Scientist: The target is glutaredoxin: MSDFDQVPGEEPQVDERPRVTVYVKPSGKGLPVCQGCKATLRKLDEAGIPHNKIIVHDDHLELIDELKREATALGVACEMPFVHVYYPATTDETTWFGYQPDKINKLKEDHS

The starting minibinder is: QEEEEEEEQRRFSEELQKKLDKIAKALQKIFRKYKNKEISAEEALEMLEKIMEENPDIRYYAAYWLKMLIKKIKRDLEKQ

The two are predicted to dock like this:
């Protein structure tokens, strides 16, 4: 069985870590607290998982509309945060809504 | 030794976050100009794609939002 594309001596230290981006609600004085956002960011920090965040303001109407489409495709409510994970080594992507510690624990396993 | 590696990774992450903040502002500005008809759909696409080309290290970190804006503008072009 000859199934091999060229695997060119794989270089694991060359930026193959998953790219994690957390889309969050605005925070601050006078704004409701997004508990899922806080929990997600804290869990990622505690797990040592590098991540970045993007604040989704109310006037980001087109992004909000696309997030609603994504939630519908996933069969869930569009509740923040929205998490996007990109795996450079395989070009795979995964997304979810809300605080999902099981998925974060899975990322930790994949990072180690 | 491990503290040095962790500190270096944190600095790297902070630099990347600052870059993403700048890019997020640029994305909003470009799309607002497009929505207000200050620039054409083609001009907006060129500006968005240039951001992607000039920032290869962050395209995958901001990729969802950037891809969705490009997709939206392309859909608008196809309807016209």
């Amino acid at each position: 069985m000859s199934d091999f594309d060229q695997v060119p001596g794989e270089e694991p230290q060359v930026d193959e870590r998953p790219r994690v981006t957390v889309y969050v609600k605005p925070s601050g004085k006078g704004l409701p607290v997004c508990q899922g956002c806080k929990a997600t960011l804290r869990k990622l920090d505690e797990a040592g998982i590098p991540h970045n965040k993007i604040i989704v303001h109310d006037d980001h109407l087109e992004l909000i509309d696309e997030l609603k489409r994504e939630a519908t495709a996933l069969g869930v409510a569009c509740e923040m945060p929205f998490v996007h994970v990109y795996y450079p080594a395989t070009t795979d992507e995964t997304t979810w809504f809300g605080y999902q510690p099981d998925k974060i624990n899975k990322l930790k396993e994949d990072h180690s | 030794q491990e503290e040095e590696e962790e500190e270096e990774q944190r600095r790297f992450s902070e630099e990347l976050q600052k870059k993403l903040d700048k890019i997020a502002k640029a994305l909003q500005k470009i799309f607002r100009k497009y929505k207000n008809k200050e620039i054409s759909a083609e001009e907006a696409l060129e500006m968005l794609e240039k951001i992607m080309e000039e920032n290869p290290d962050i395209r995958y970190y901001a990729a969802y939002w950037l891809k969705m804006l490009i997709k939206k503008i392309k859909r608008d072009l196809e309807k016209q």

Where do they meet?

Colleague: The site spans the target's strands, including R19, T21, Y23, N52, I54, F82, H84 and Y86, and a neighboring helical stretch with E62, L63, E66, L67 and E70. Target H60 lies in an adjacent loop. The binder presents its first and third helices. The structures are models, and every effect on binding comes from a computed assessment of the interface rather than an experiment. Each mutant is compared with the template, the best design so far.

Scientist: What does E2N/F12Y do in the binder's first helix?

Colleague: The calculation is indifferent, so the template stays. Position 2 has no lasting target contact with either side chain. F12 only grazes target R17, and tyrosine loses that touch, so little is at stake.

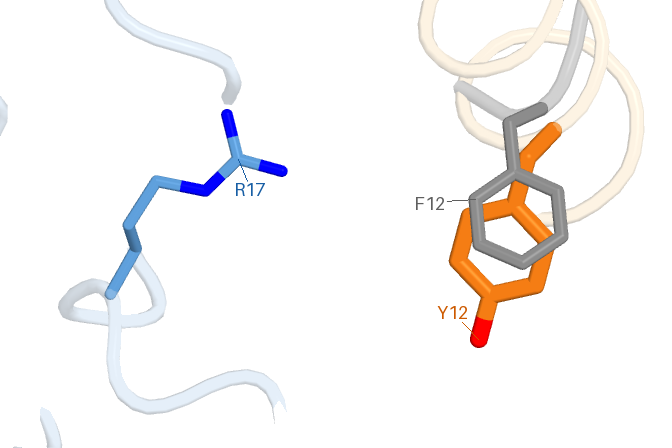
F12Y near target R17, with the old side chain gray, the new one orange and the target's residues blue. The close-ups each come from a single predicted structure, whose polar contacts are dashed; some don't hold up in repeat predictions, and the text doesn't count them.

Scientist: And K71R, in the third helix?

Colleague: It makes no appreciable difference and is not kept. The lysine has no steady partner, and arginine, also positive, just brushes target E70. Binder W65 meanwhile stops packing against target Y23.

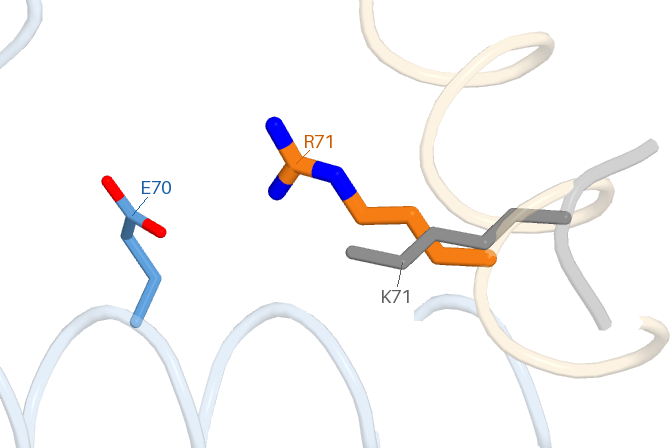
K71R with target E70.

Scientist: How does Q17L/M68V fare?

Colleague: It comes out level with the template, which stands. Q17 lies against target N52 and hydrogen-bonds to the K53 backbone, whereas leucine simply rests on K53. V68 adds target E62 and L63 to methionine's contact with E66, but binder R75 loses its salt bridge to E66. Gains and losses may cancel.

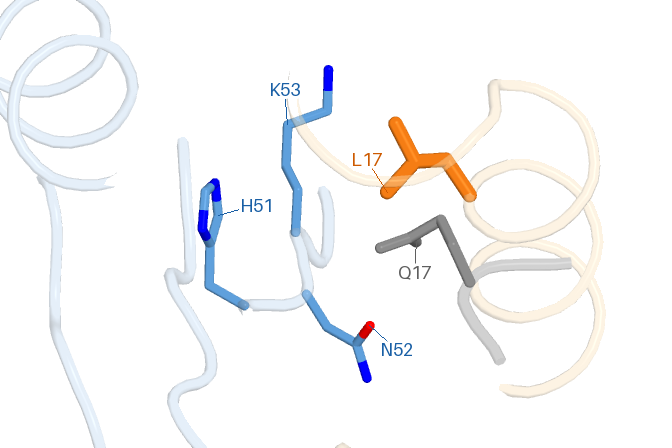
Q17L beside target H51, N52 and K53.

Scientist: What about E2N/F31L/D57E/W65L?

Colleague: The calculation favors it, and it becomes the template. Binder L31 keeps phenylalanine's contact with target E62 and also reaches target L63. L65 retains target Y23 and I54, but gives up tryptophan's contacts with H60 and L63 and its backbone hydrogen bond to Y23. The pose shifts, and binder Q28 gains hydrogen bonds to target E62. Smaller side chains may let the helices settle differently, but no single replacement can take the credit. Positions 2 and 57 stay off the interface.

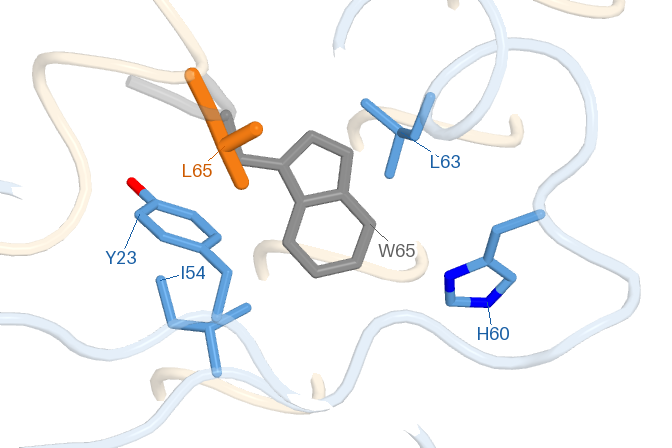
W65L among target Y23, I54, H60 and L63.

Scientist: What happens with A63L in the binder's third helix?

Colleague: This mutant is favored by the calculation and carried forward. Alanine makes no steady contact, while leucine reaches the rings of target H84 and Y86, probably covering surface that a methyl group leaves open. Binder M68 also gains target L67, though a salt bridge between binder R32 and target E62 disappears.

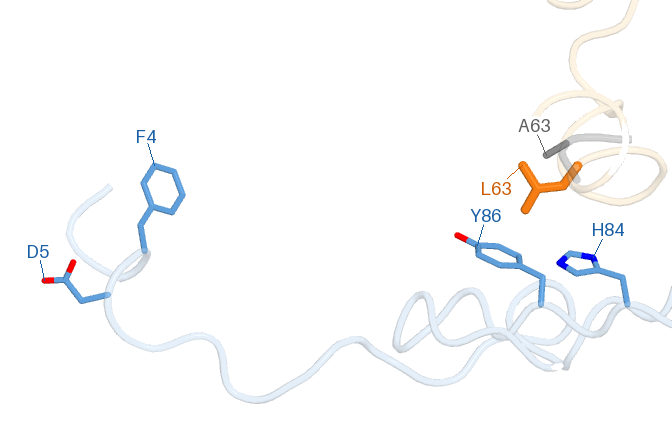
A63L with target F4, D5, H84 and Y86.

Scientist: And L20E, back in the first helix?

Colleague: It is strongly disfavored and dropped. L20 sits against target N52 and I54, and with glutamate there is no reliable model of the complex. Pressing a charge against isoleucine would cost it water without supplying a partner, which may explain the result.

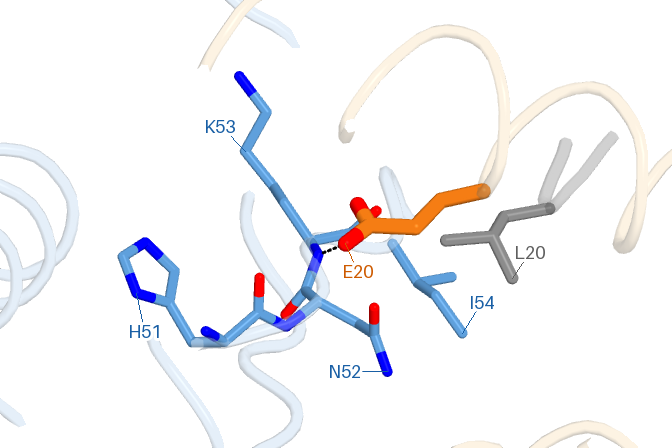
L20E beside target H51, N52, K53 and I54.

Scientist: Where does D21N/L31N land?

Colleague: Far below the template, which stays. Binder D21 only skims target I55, while L31 lies against target E62 and L63. The mutant has no dependable pose, so its contacts cannot be read. Losing the nonpolar side chain at 31 is a plausible cause, but the pair is not separated.

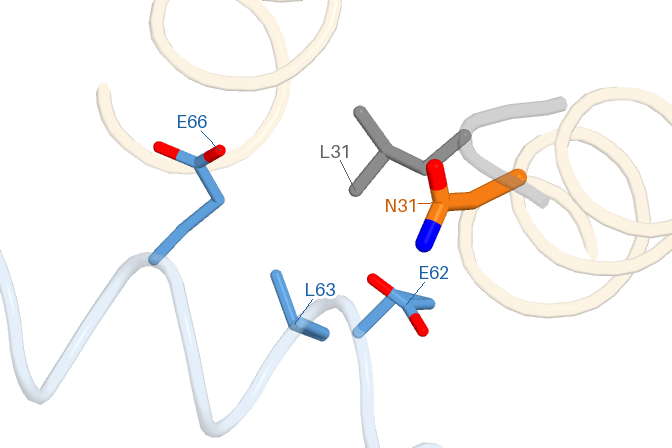
L31N near target E62, L63 and E66.

Scientist: How about L31A/Y60P/L63Y/L65T?

Colleague: The calculation heavily disfavors it, and it is set aside. No trustworthy pose emerges. All these positions touch the target in the template: 31 at E62 and L63, 60 at R19, 63 at H84 and Y86, and 65 at Y23, I54 and L63. Alanine and threonine shrink nonpolar surface, proline can disturb a helix, and tyrosine adds bulk, so any could contribute.

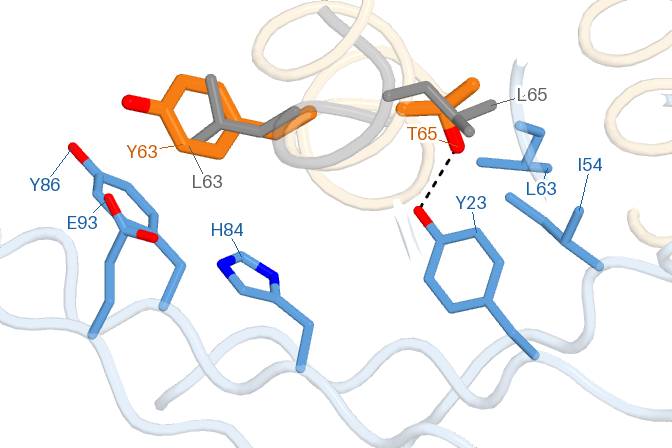
L65T and L63Y with target Y23, I54, L63, H84, Y86 and E93.

Scientist: What does Q28F do in the first helix?

Colleague: It is strongly favored by the calculation and becomes the new template. Glutamine hydrogen-bonds to target E62 and to the backbone of E62 and L63. Phenylalanine gives up those bonds and packs against target H60 and L63. The pose shifts, bringing binder Q17 onto target N52 and binder Y61 onto R19, while some other packing is lost. The inference is that this patch suits a nonpolar ring better than an amide, whose hydrogen bonds partly just replace those with water.

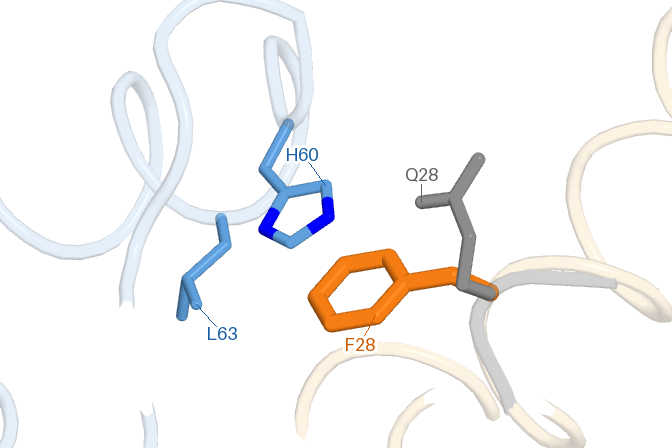
Q28F at target H60 and L63, with the old binder laid onto the new pose.

Scientist: And A41G, in the second helix?

Colleague: The calculation shows no preference, and alanine stays. Neither residue has a steady target contact. Glycine generally weakens helices, but no cost shows in this comparison.

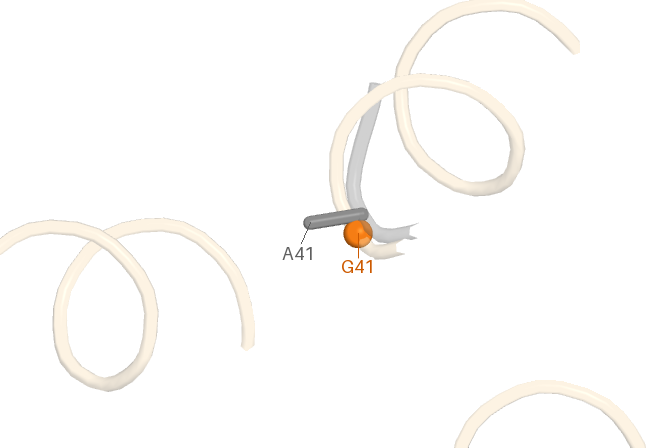
A41G, with no target residue close enough to be drawn.

Scientist: What is the verdict on Y61E?

Colleague: It is sharply disfavored, so tyrosine remains. Binder Y61 spreads across target R19, V20, H51 and N52. Glutamate keeps the backbone hydrogen bond to target T21 and forms a salt bridge with R19, but loses that broad packing. An exposed charge pair apparently cannot replace the ring's coverage of the strands.

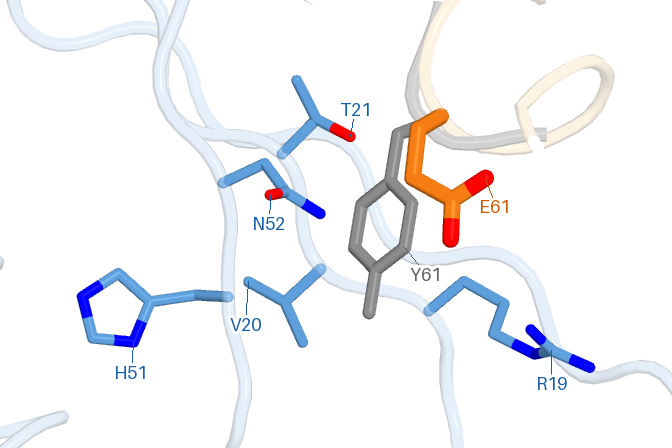
Y61E with target R19, V20, T21, H51 and N52.

Scientist: How does L63N/Y64K/L65I/K71H compare?

Colleague: The calculation disfavors it by a wide margin, and the template holds. Binder N63 leaves target H84 and Y86 for F4. K64 pairs with target E70 and keeps F82 and H84, but loses tyrosine's contacts with Y23, L63, E66 and L67. I65 contacts much as leucine does, H71 loses lysine's salt bridge to target E66, and the pose moves. Reduced nonpolar packing is a likely reason, though the blame cannot be apportioned.

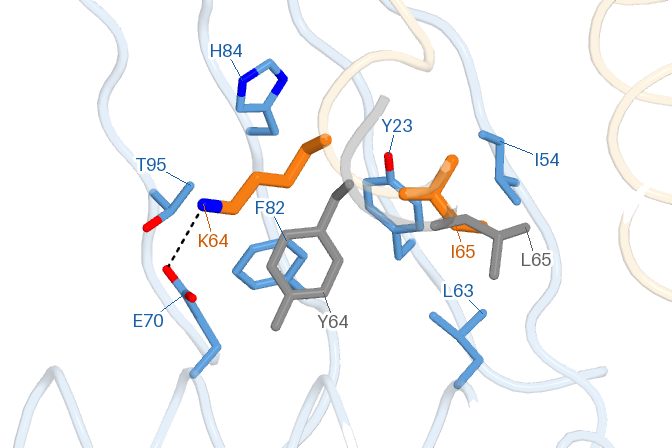
Y64K and L65I with target Y23, I54, L63, E70, F82, H84 and T95.

Scientist: What about F12Y/K72A?

Colleague: This pair is favored by the calculation, and both replacements enter the template. Position 12 is off the interface before and after. K72 hardly reaches target E62, whereas alanine sits against it. Binder L65 gains packing on target Y23 and I54, and binder R75 on E66, while Y64 loses target L63 and E66. A short side chain at 72 may allow a closer approach. The earlier neutral mutant containing F12Y fits that idea, but K72A is never tested alone.

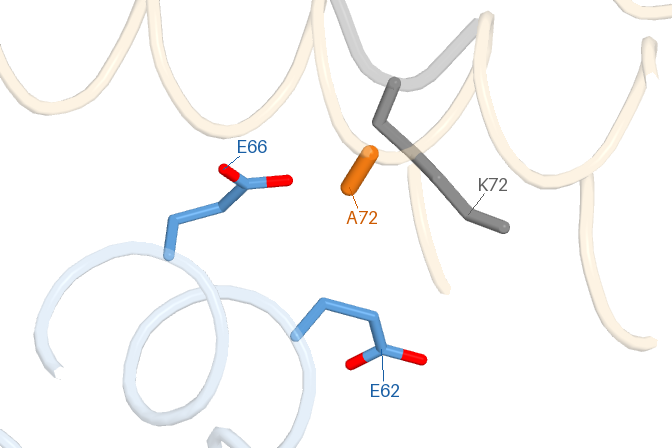
K72A beside target E62 and E66.

Scientist: And Y64M by itself?

Colleague: It is neither favored nor disfavored, so Y64 stays. Methionine keeps target F82 and H84 and adds E70, but lets go of Y23 and L67, which binder M68 picks up. A flexible nonpolar chain seems adequate here when a neighbor makes up the difference.

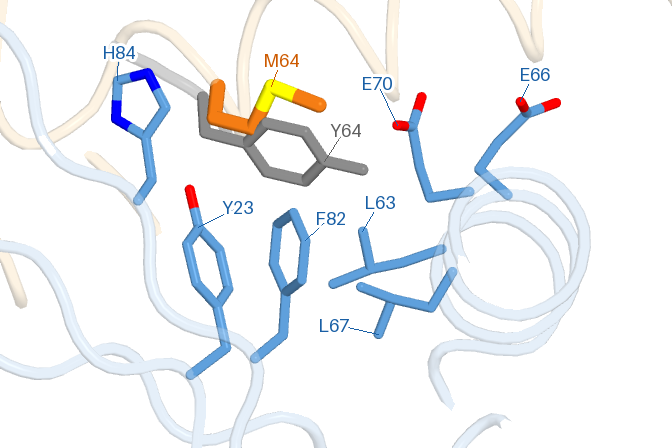
Y64M among target Y23, L63, E66, L67, E70, F82 and H84.

Scientist: What comes of L20F/Y60E/Y64F/R75K?

Colleague: The calculation rates it about even, and the template is unchanged. Binder F20 adds target T21 to N52 and I54. E60 keeps target R19 and Y86 and forms a salt bridge with R19, while F64 extends to target L63, E66 and E70. Against that, K75 loses arginine's contacts with target E66 and R69, and binder K67 loses its bridge to E93. The combination is tolerated, though individual effects may offset each other.

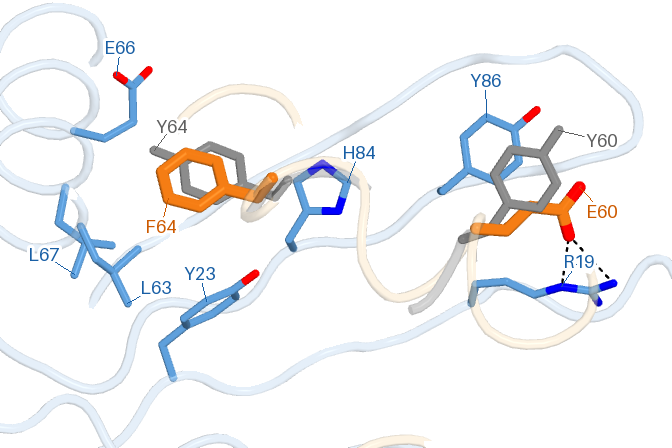
Y64F and Y60E with target R19, Y23, L63, E66, L67, H84 and Y86.

Scientist: How does K67Q/A72V do?

Colleague: It is disfavored by the calculation and left behind. Binder K67 has a salt bridge with target E93, which neutral glutamine only grazes. Valine touches target E62 as alanine does, but binder R75 stops packing on E66. The lost charge pair or the added bulk could be responsible.

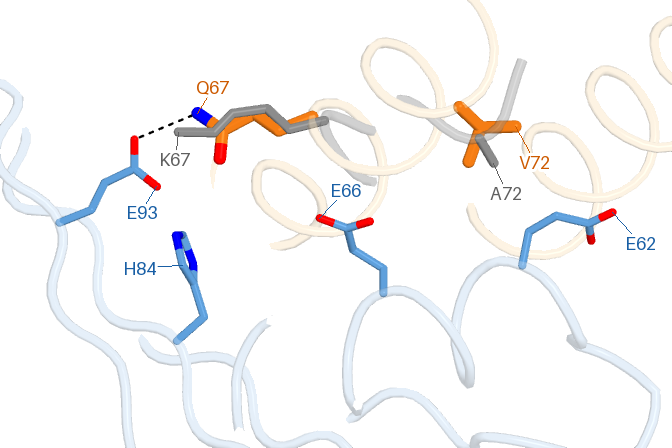
A72V and K67Q with target E62, E66, H84 and E93.

Scientist: And E7A/K74E?

Colleague: There is no meaningful change, so neither is adopted. Both positions lack steady target contacts before and after, which probably explains why altering their charges matters so little.

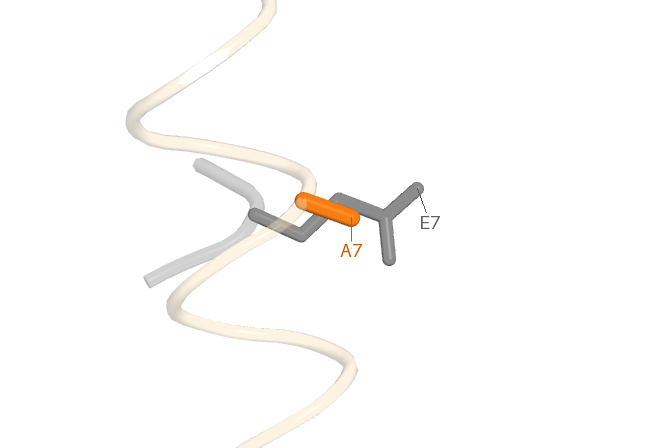
E7A, with no target residue near enough to be drawn.

Scientist: What does F28Y do?

Colleague: The calculation strongly disfavors it, and phenylalanine stays. Tyrosine keeps target H60 and gains a hydrogen bond to the D59 backbone, but loses target L63. Accommodating the hydroxyl may pull the ring off its nonpolar partner.

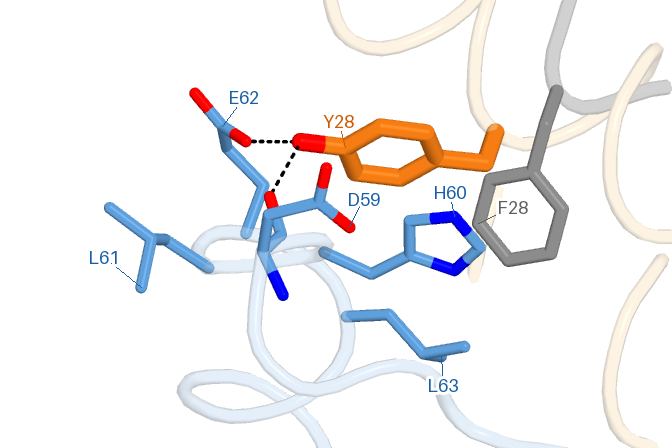
F28Y beside target D59, H60, L61, E62 and L63.

Scientist: And F28Q?

Colleague: This reversal is markedly disfavored, leaving the template as it is. Glutamine touches target H60 and L63 and restores its hydrogen bonds around E62, but binder Q17, Y64 and M68 lose packing on target N52, L67 and L63, respectively. Again, polar bonds here appear a poor exchange for a nonpolar ring.

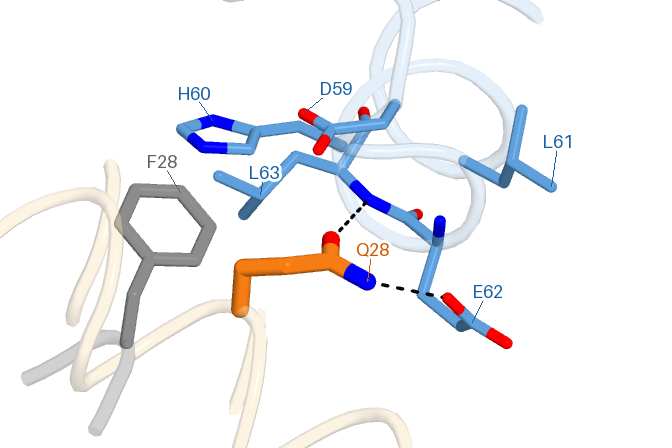
F28Q beside target D59, H60, L61, E62 and L63.

Scientist: Which design is best overall?

Colleague: The one carrying E2N/F12Y/Q28F/F31L/D57E/A63L/W65L/K72A, which the calculation favors greatly over the start, with a confidently predicted interface. Its sequence is: QNEEEEEEQRRYSEELQKKLDKIAKALFKILRKYKNKEISAEEALEMLEKIMEENPEIRYYALYLLKMLIKAIKRDLEKQ

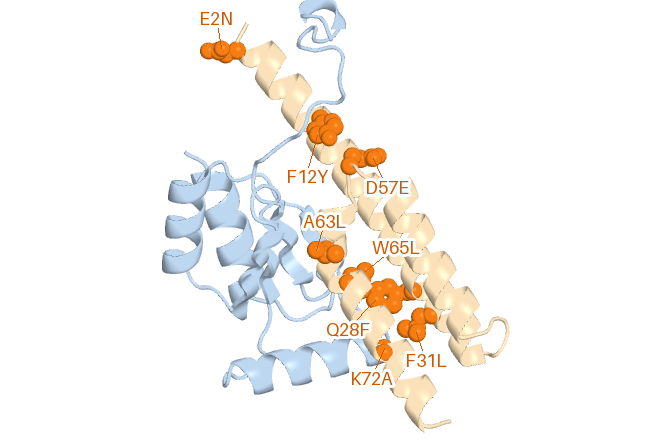
The final complex, with the target pale blue, the binder pale orange and side chains that differ from the start as orange spheres.

Scientist: So what does this target want from a binder?

Colleague: The predictions favor broad nonpolar packing from the first and third helices. The clearest preferences are binder F28 against target H60 and L63, binder Y61 across R19, V20 and N52, binder L63 on H84 and Y86, and a hydrophobic residue at 20 against N52 and I54. At 64, tyrosine, methionine or, in combination, phenylalanine can cover target F82 and H84.

Evidence from combined replacements also supports leucines at binder 31 and 65, alanine at 72, and lysine at 67 facing target E93. The predictions argue against glutamate at 20 or 61, and glutamine or tyrosine at 28. Above all, they discourage giving up close packing at these positions for an extra hydrogen bond or salt bridge.